Designing a minibinder against a YfiR family protein

The target was a YfiR family protein from Litorivivens sp., possibly a single domain of it.

Target sequence: MFKRRRMLGVLVVLLLAGQPAHSEDMVIGVKAAFLYNFTKFIQWPAVSFDADSDSLNLCVTADLQDANVVRQVVRGKSTQNRAIDFYYVTDRRALAQCHLWYVSKEAAQRNPDWFDEARQYPLVVVGEGDRFIDENGMIGLMIVDGRIRFAVNERRASTSSIHISSKLLSLAQRVVR

The site lay along the target's largely hydrophobic helical stretch from H22 to F41. Around it were helical residues V69 to V73 and K167 to L171, loop residue K77, and strand and loop residues I143 to R149. The starting binder had 70 residues and met this surface mainly through its second and third helices.

Starting binder: MDEIKEIVKRLMERIVEEFLKNNSKESLLELLAIIEESEPYIDDEFFFDLLSELGEKASKYYERERREKQ

Structure prediction before any mutation:
Amino acid sequence: MFKRRRMLGVLVVLLLAGQPAHSEDMVIGVKAAFLYNFTKFIQWPAVSFDADSDSLNLCVTADLQDANVVRQVVRGKSTQNRAIDFYYVTDRRALAQCHLWYVSKEAAQRNPDWFDEARQYPLVVVGEGDRFIDENGMIGLMIVDGRIRFAVNERRASTSSIHISSKLLSLAQRVVR
Amino acid sequence: MDEIKEIVKRLMERIVEEFLKNNSKESLLELLAIIEESEPYIDDEFFFDLLSELGEKASKYYERERREKQ
């Protein structure tokens, strides 16, 4: 059943320099599924939307290859009766239009001033690592004993008028209240 | 209703096991699509457990690729 696909995958790997990008695509793909599914457990304040038909804007600041994987995973999806629109964000002022913002570890380190910008909006800030929720954002993705887990800062979410469902909190590795 | 959820759970666990054996990008994307389509029929805890298992496999595959380059 998968012999042709395995041979195709081997040929693509052999033809592409930089084989780590292939395995990183798999990891960021699963993380993108987490980002999408988080939106199902989050309530934004009414002012975040002008109309009931407005999209939910999922913004990504990461290298372009990772951003494209996230775009592919969320393409054509809806959450809470809103279409998800994807934005590759390279200018911190664009954060004003975002509802959820994923920032890679590298991008977070290069752009520390963007977190001050993000605090001005009811914007769910998702990044990498356990310490991310202590200093910068609301949700941190991490690896614990080989498994992808997440931590949540509920207090930080509340300061931005973001409500995170107790269902999601119960699944978190750590919750800051 | 509970019978359908249990069948879906067993099928999804089986599919995750097949992914763990094969580690291909195509299999991951197909599995993500199946998991997303099954979401209305399974509870949230089981759904996130499936995603977490996929993440574990993807992470182990990435670590193996990285070590082979060292």
């Amino acid at each position: 059943m998968f012999k042709r696909r395995r041979m195709l995958g081997v040929l693509v790997v052999l033809l592409l320099a930089g084989q780590p990008a292939h395995s990183e695509d798999m990891v960021i793909g699963v993380k993108a599924a987490f980002l999408y599914n988080f939106t199902k457990f989050i309530q934004w304040p009414a002012v975040s939307f002008d109309a009931d038909s407005d999209s939910l804007n999922l913004c990504v600041t990461a290298d372009l290859q990772d951003a494209n994987v996230v775009r592919q995973v969320v393409r054509g999806k809806s959450t809470q009766n809103r279409a998800i629109d994807f934005y590759y964000v390279t200018d911190r002022r664009a954060l004003a239009q975002c509802h959820l913002w994923y920032v890679s570890k590298e991008a977070a380190q290069r752009n520390p001033d963007w977190f001050d910008e993000a605090r001005q909006y009811p914007l769910v800030v998702v990044g990498e690592g356990d310490r991310f929720i202590d200093e910068n954002g609301m949700i941190g993705l991490m690896i614990v004993d080989g498994r992808i887990r997440f931590a949540v800062n509920e207090r930080r979410a509340s300061t931005s008028s973001i409500h995170i469902s107790s269902k999601l909190l119960s699944l978190a590795q750590r919750v800051v209240r | 209703m509970d019978e359908i959820k249990e069948i879906v759970k067993r099928l999804m666990e089986r599919i995750v096991e097949e992914f763990l054996k094969n580690n291909s990008k195509e299999s991951l994307l197909e599995l993500l699509a199946i998991i997303e389509e099954s979401e209305p029929y399974i509870d949230d805890e089981f759904f996130f457990d499936l995603l977490s298992e996929l993440g574990e496999k993807a992470s182990k595959y990435y670590e193996r690729e990285r070590r082979e380059k060292q």

All structures and binding effects described here were computed, and none was measured. Each candidate was made from the best design so far and compared with it. Swaps always name binder residues.

The first candidate was E36R/G55L. In helix 2, E36 lay against target Y36, while G55 in helix 3 only grazed target V30 and I148. The pair was predicted to bind worse and was dropped. No reliable pose emerged, so contacts could not show which swap was responsible.

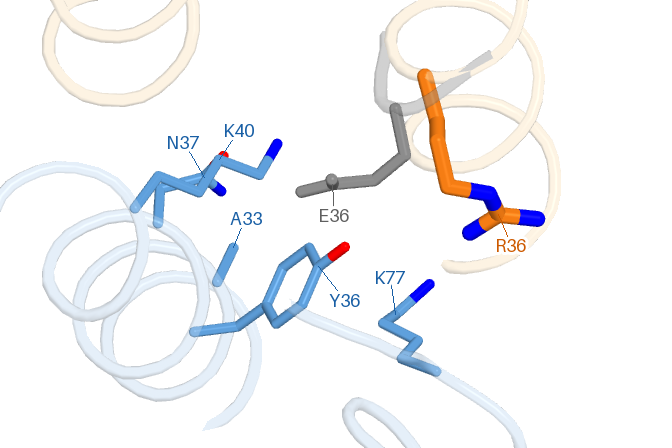
Overlay of E36R near target Y36, K40 and K77, with the old side chain in gray, the new one in orange and target residues in blue. Only one of the repeated predictions is pictured each time, with dashes for its possible hydrogen bonds; some don't hold up in repeat predictions, and the text doesn't count them.

L32N/F48M changed a helix 2 leucine that brushed target G29 and A33, and a helix 3 phenylalanine nestled among target F34, N37, F38, F41, L168 and L171. These swaps were expected to hurt, and the binder's placement became uncertain. Flexible methionine may have filled that aromatic-rich pocket less well than a ring, although the polar asparagine could also have contributed.

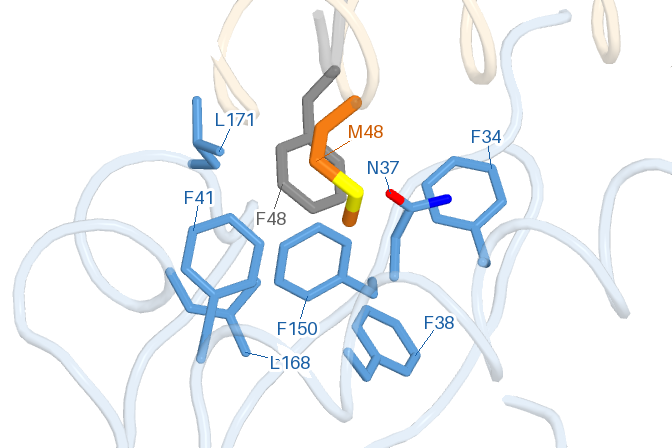
F48M among target F34, F38, F41 and L171.

In L28S/E36R/L51M, L28 of helix 2 had rested on target M26, E36 on target Y36, and L51 of helix 3 on target A33 and F34. This combination was predicted to bind worse, with no dependable pose. Serine perhaps gave up hydrophobic cover, and arginine may have been unwelcome near target K40 and K77.

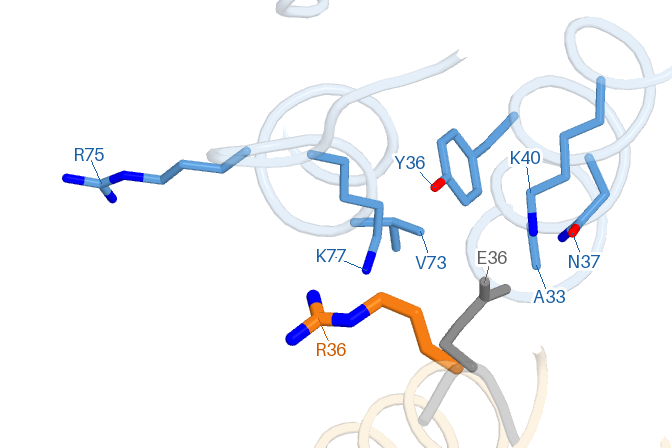
Overlay of E36R beside target Y36, K40 and K77.

G55Y came alone, replacing the glycine that had scarcely reached target V30 and I148. It was expected to help and became the best design so far. The tyrosine packed against target V27, V30, K31, I143 and I148. Binder S52 also gained a hydrogen bond to target R149, and binder E53 met target R147. The ring probably filled a hydrophobic gap left by glycine. Leucine had been tried here only alongside E36R, so its own merit remained unknown.

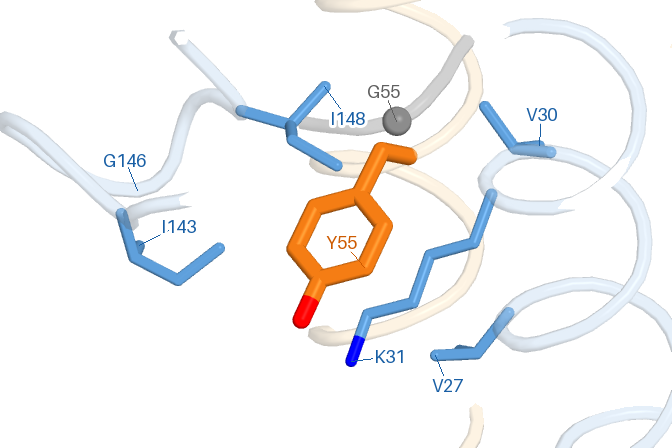
G55Y with target V27, V30, K31, I143 and I148.

F19I/S52F altered F19 in helix 1, by then only lightly touching target M26, and S52 in helix 3, which hydrogen-bonded to target R149 and the backbone of I148. The candidate was predicted to bind worse. I19 made no lasting contact, and F52 packed on target F34, I148 and F150, but the binder shifted and lost contacts with target V73 and L168. A bulky ring may have been a poor trade for a small hydroxyl able to bond to the strand.

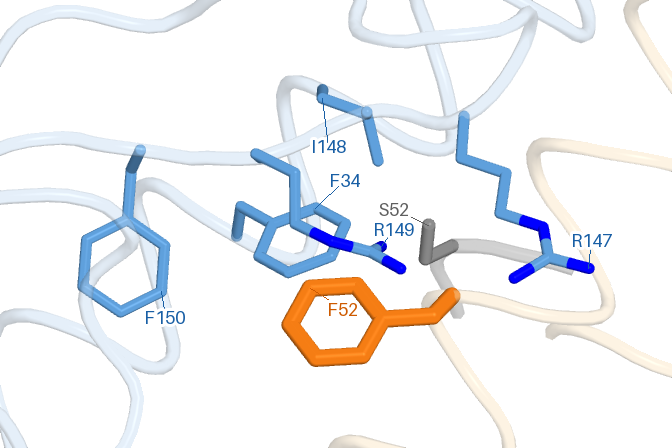
S52F near target F34, I148, R149 and F150.

E53N removed a negative charge from helix 3 where it lay against target R147. Predicted binding was about the same, and the swap was not kept. Asparagine hardly reached the arginine, while binder K25 picked up target Q72. The glutamate's contact apparently contributed little.

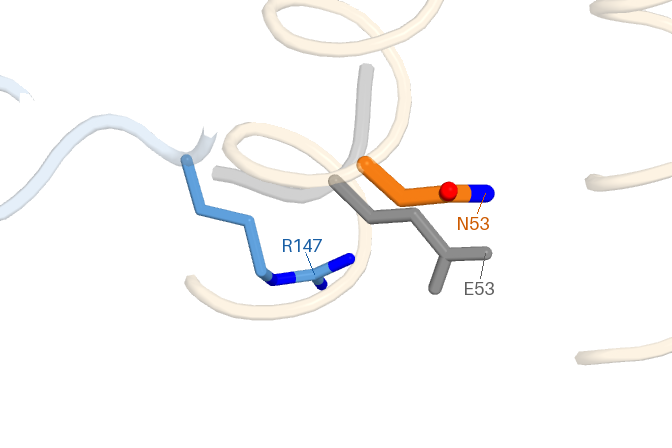
Overlay of E53N beside target R147.

F19S/E36P replaced the phenylalanine at the edge of target M26 and the glutamate that now both touched target Y36 and formed a salt bridge with K77. The pair was expected to hurt badly. It gave no trustworthy pose. Proline probably disrupted helix 2 besides removing the charge, and serine may have weakened the binder's own packing.

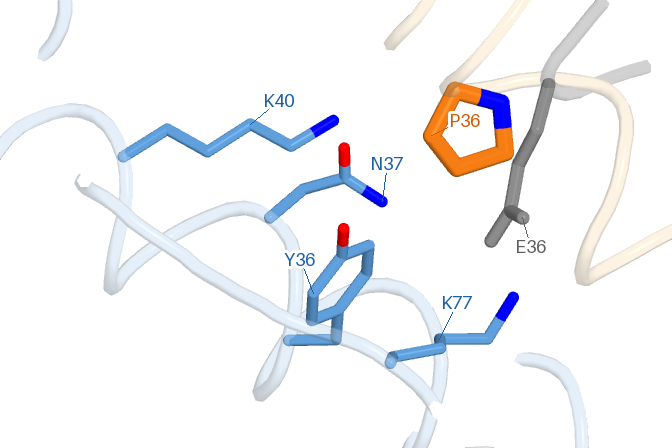
Overlay of E36P near target Y36, K40 and K77.

K25R/Y55R put arginines in place of a helix 2 lysine that skimmed target P20, H22 and D25, and the tyrosine seated between target V27, V30, K31, I143 and I148. Much worse binding was predicted, and the binder found no settled position. The likelier cause was a positive charge in the mostly hydrophobic space that tyrosine had filled.

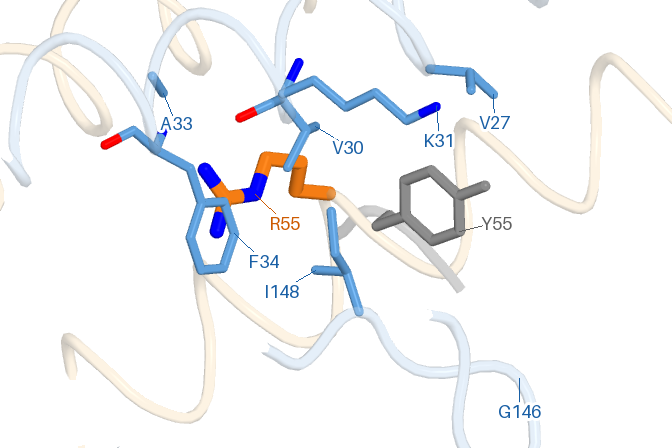
Overlay of Y55R among target V27, V30, K31 and I148.

K25S/L29Q/E65P changed that same lysine, the helix 2 leucine resting on target V73, and a helix 3 glutamate hydrogen-bonded to target S23. Together they were expected to hurt. Q29 kept V73 and bonded to the backbone of target Q72, but S25 and P65 had no stable contacts, and the pose moved. Proline may have disturbed the end of helix 3, though its effect was not isolated.

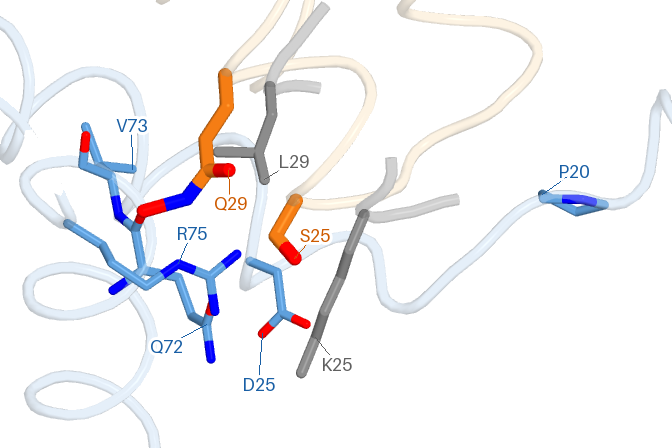
L29Q and K25S with target P20, D25, Q72 and V73.

L28Y/F47W enlarged two packed side chains, L28 on target M26 and helix 3's F47 on target N37. This candidate was predicted to bind far worse. Without a credible pose the cause stayed open, but either larger ring could have crowded the target helix.

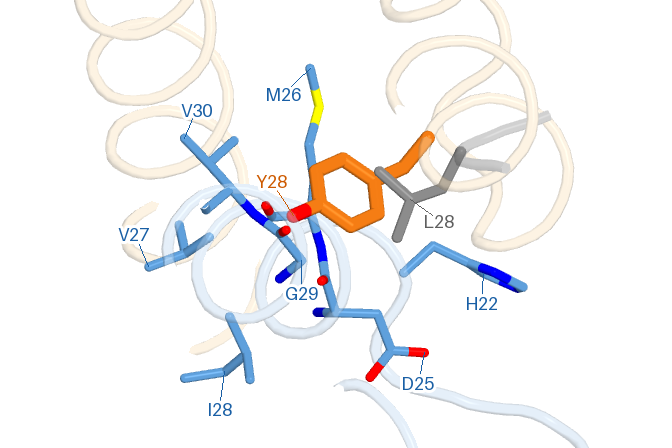
Overlay of L28Y by target D25, M26, G29 and V30.

Next came K25L/E56K. K25 had only glancing contacts with target P20, H22 and D25, while E56 in helix 3 lay on target G146 and R147 and formed a salt bridge with the arginine. The pair was predicted to bind better and was carried forward. L25 packed on target V69 and Q72, binder L28 and L32 settled onto target G29 and A33, and binder E36 paired with target K40. K56 kept the loop contacts but put like charges together at R147, and binder E53 lost that residue. The new hydrophobic packing plausibly outweighed the repulsion, but neither swap was tried alone.

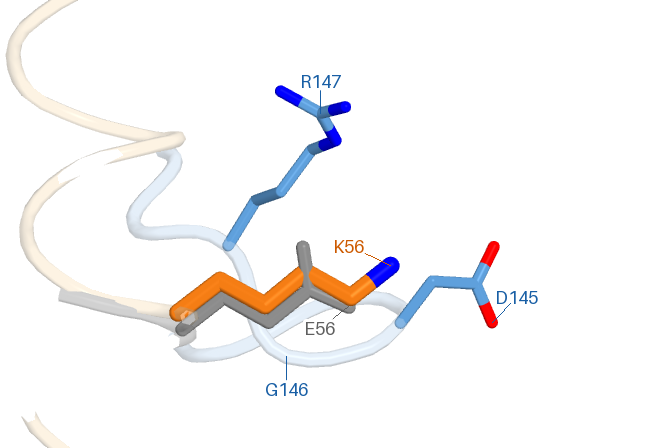
E56K beside target D145, G146 and R147.

F48Y/L51E added a hydroxyl to the ring enclosed by target F34, F38, F41 and their neighbours, and charged the position that lay on target A33 and F34. The swaps were expected to hurt severely, and no convincing pose remained. Burying polar groups on this hydrophobic surface probably cost water contacts that the target could not replace.

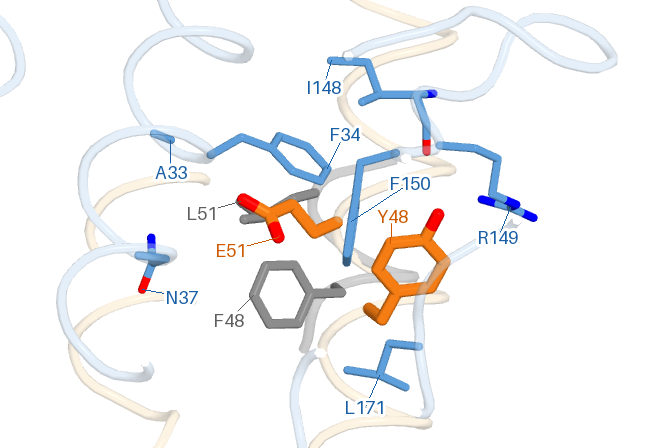
Overlay of F48Y and L51E near target A33, F34, N37 and L171.

With E65L, the glutamate bonded to the backbone of target S23 became a leucine. It was expected to make little difference and was left behind. L65 held no consistent contact, although binder L29 and Y62 gained target Q72 and M26, respectively. The peripheral hydrogen bond seemed dispensable.

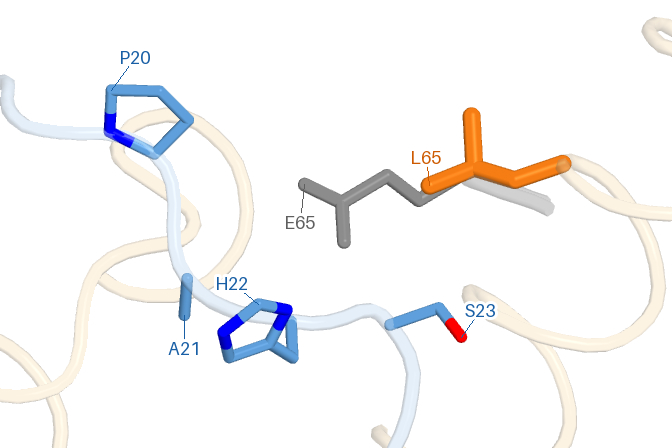
E65L near target P20, A21, H22 and S23.

L25V/E36M/D49N changed the leucine on target V69 and Q72, the glutamate touching target Y36 and paired with K40, and a helix 3 aspartate just within reach of target R147. The trio was predicted to bind worse. The binder shifted, leaving V25 on target A21 and S23, M36 on target A33 and Y36 without the salt bridge, and N49 with no regular partner. Shorter reach at position 25 or lost charge at 36 could have loosened helix 2.

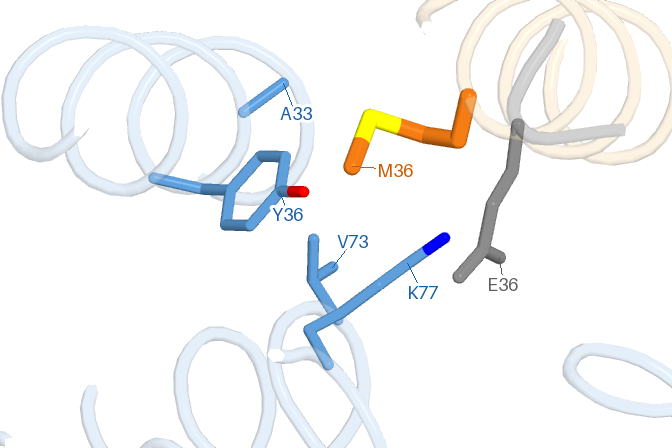
Overlay of E36M with target A33, Y36 and K77.

In L29E/D44N/Y61H, L29 had rested on target V73, while in helix 3 D44 lay on target F41 and Y61 brushed target S23 and M26. This candidate was predicted to bind far better and became the best design so far. E29 packed on and hydrogen-bonded to target Q72, and N44 and H61 kept their predecessors' contacts. Binder K56 gained a bond to the backbone of target D145, while the salt bridge from binder E36 to target K40 disappeared. Neutral asparagine may have suited the aromatic F41 better, but the contacts did not explain so large a gain. Q29 had also bonded to Q72, in a candidate that fared worse.

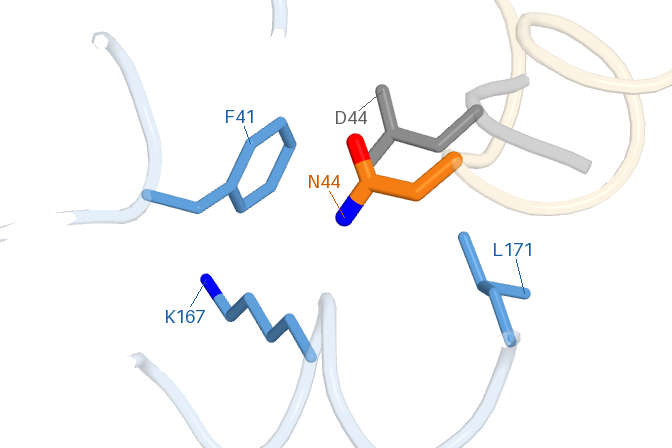
D44N near target F41, K167 and L171.

L32I/A58V adjusted two hydrophobic residues, L32 on target A33 and helix 3's A58 on target V27. Predicted binding was essentially unchanged, so neither was adopted. I32 stayed on A33, V58 added target M26, and binder E36 and Y55 gained target N37 and K31, respectively. These positions seemed to tolerate modest changes in shape without benefiting from them.

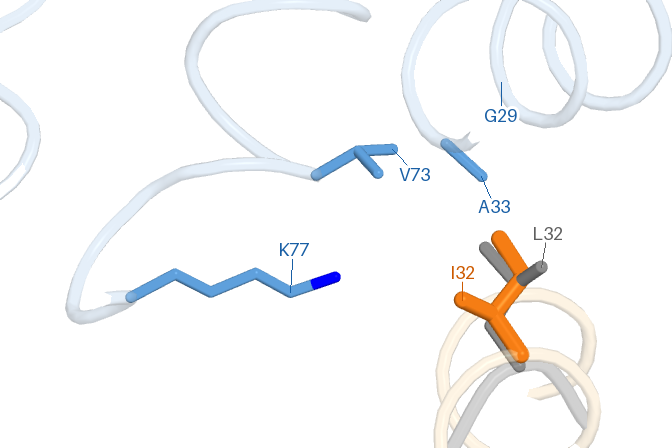
L32I beside target G29, A33 and V73.

The best design overall carried K25L/L29E/D44N/G55Y/E56K/Y61H. It had a confidently modelled interface and was predicted to bind far better than the start.

Final binder: MDEIKEIVKRLMERIVEEFLKNNSLESLEELLAIIEESEPYIDNEFFFDLLSELYKKASKHYERERREKQ

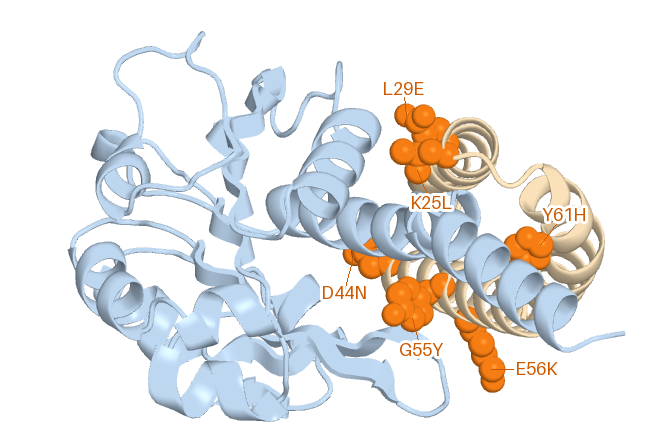
The final complex, with the target in pale blue, the binder in pale orange and side chains that differ from the start as orange spheres.

The predictions favored a hydrophobic centre on helix 3, with binder F48 in the pocket around target F34, F38 and F41, L51 on target F34, and Y55 between target V27, V30, I143 and I148. Only the tyrosine's benefit was shown by a single swap. On helix 2, they favored leucines at binder 25, against target V69 and Q72, and at 28, against target M26 and V30.

Around that centre, the preferred designs had a small hydrogen-bonding S52 facing target I148 and R149, and an acidic E36 near target K40 and K77. E29 on target Q72, N44 on target F41 and H61 were favored as a set, and K56 only together with L25. Binder positions 32, 53, 58 and 65 tolerated some change. Judging from combined swaps, the predictions argued against helical prolines, polar or charged replacements at 48, 51 and 55, larger rings at 28 and 47, bulk at 52, and loss of the acid at 36.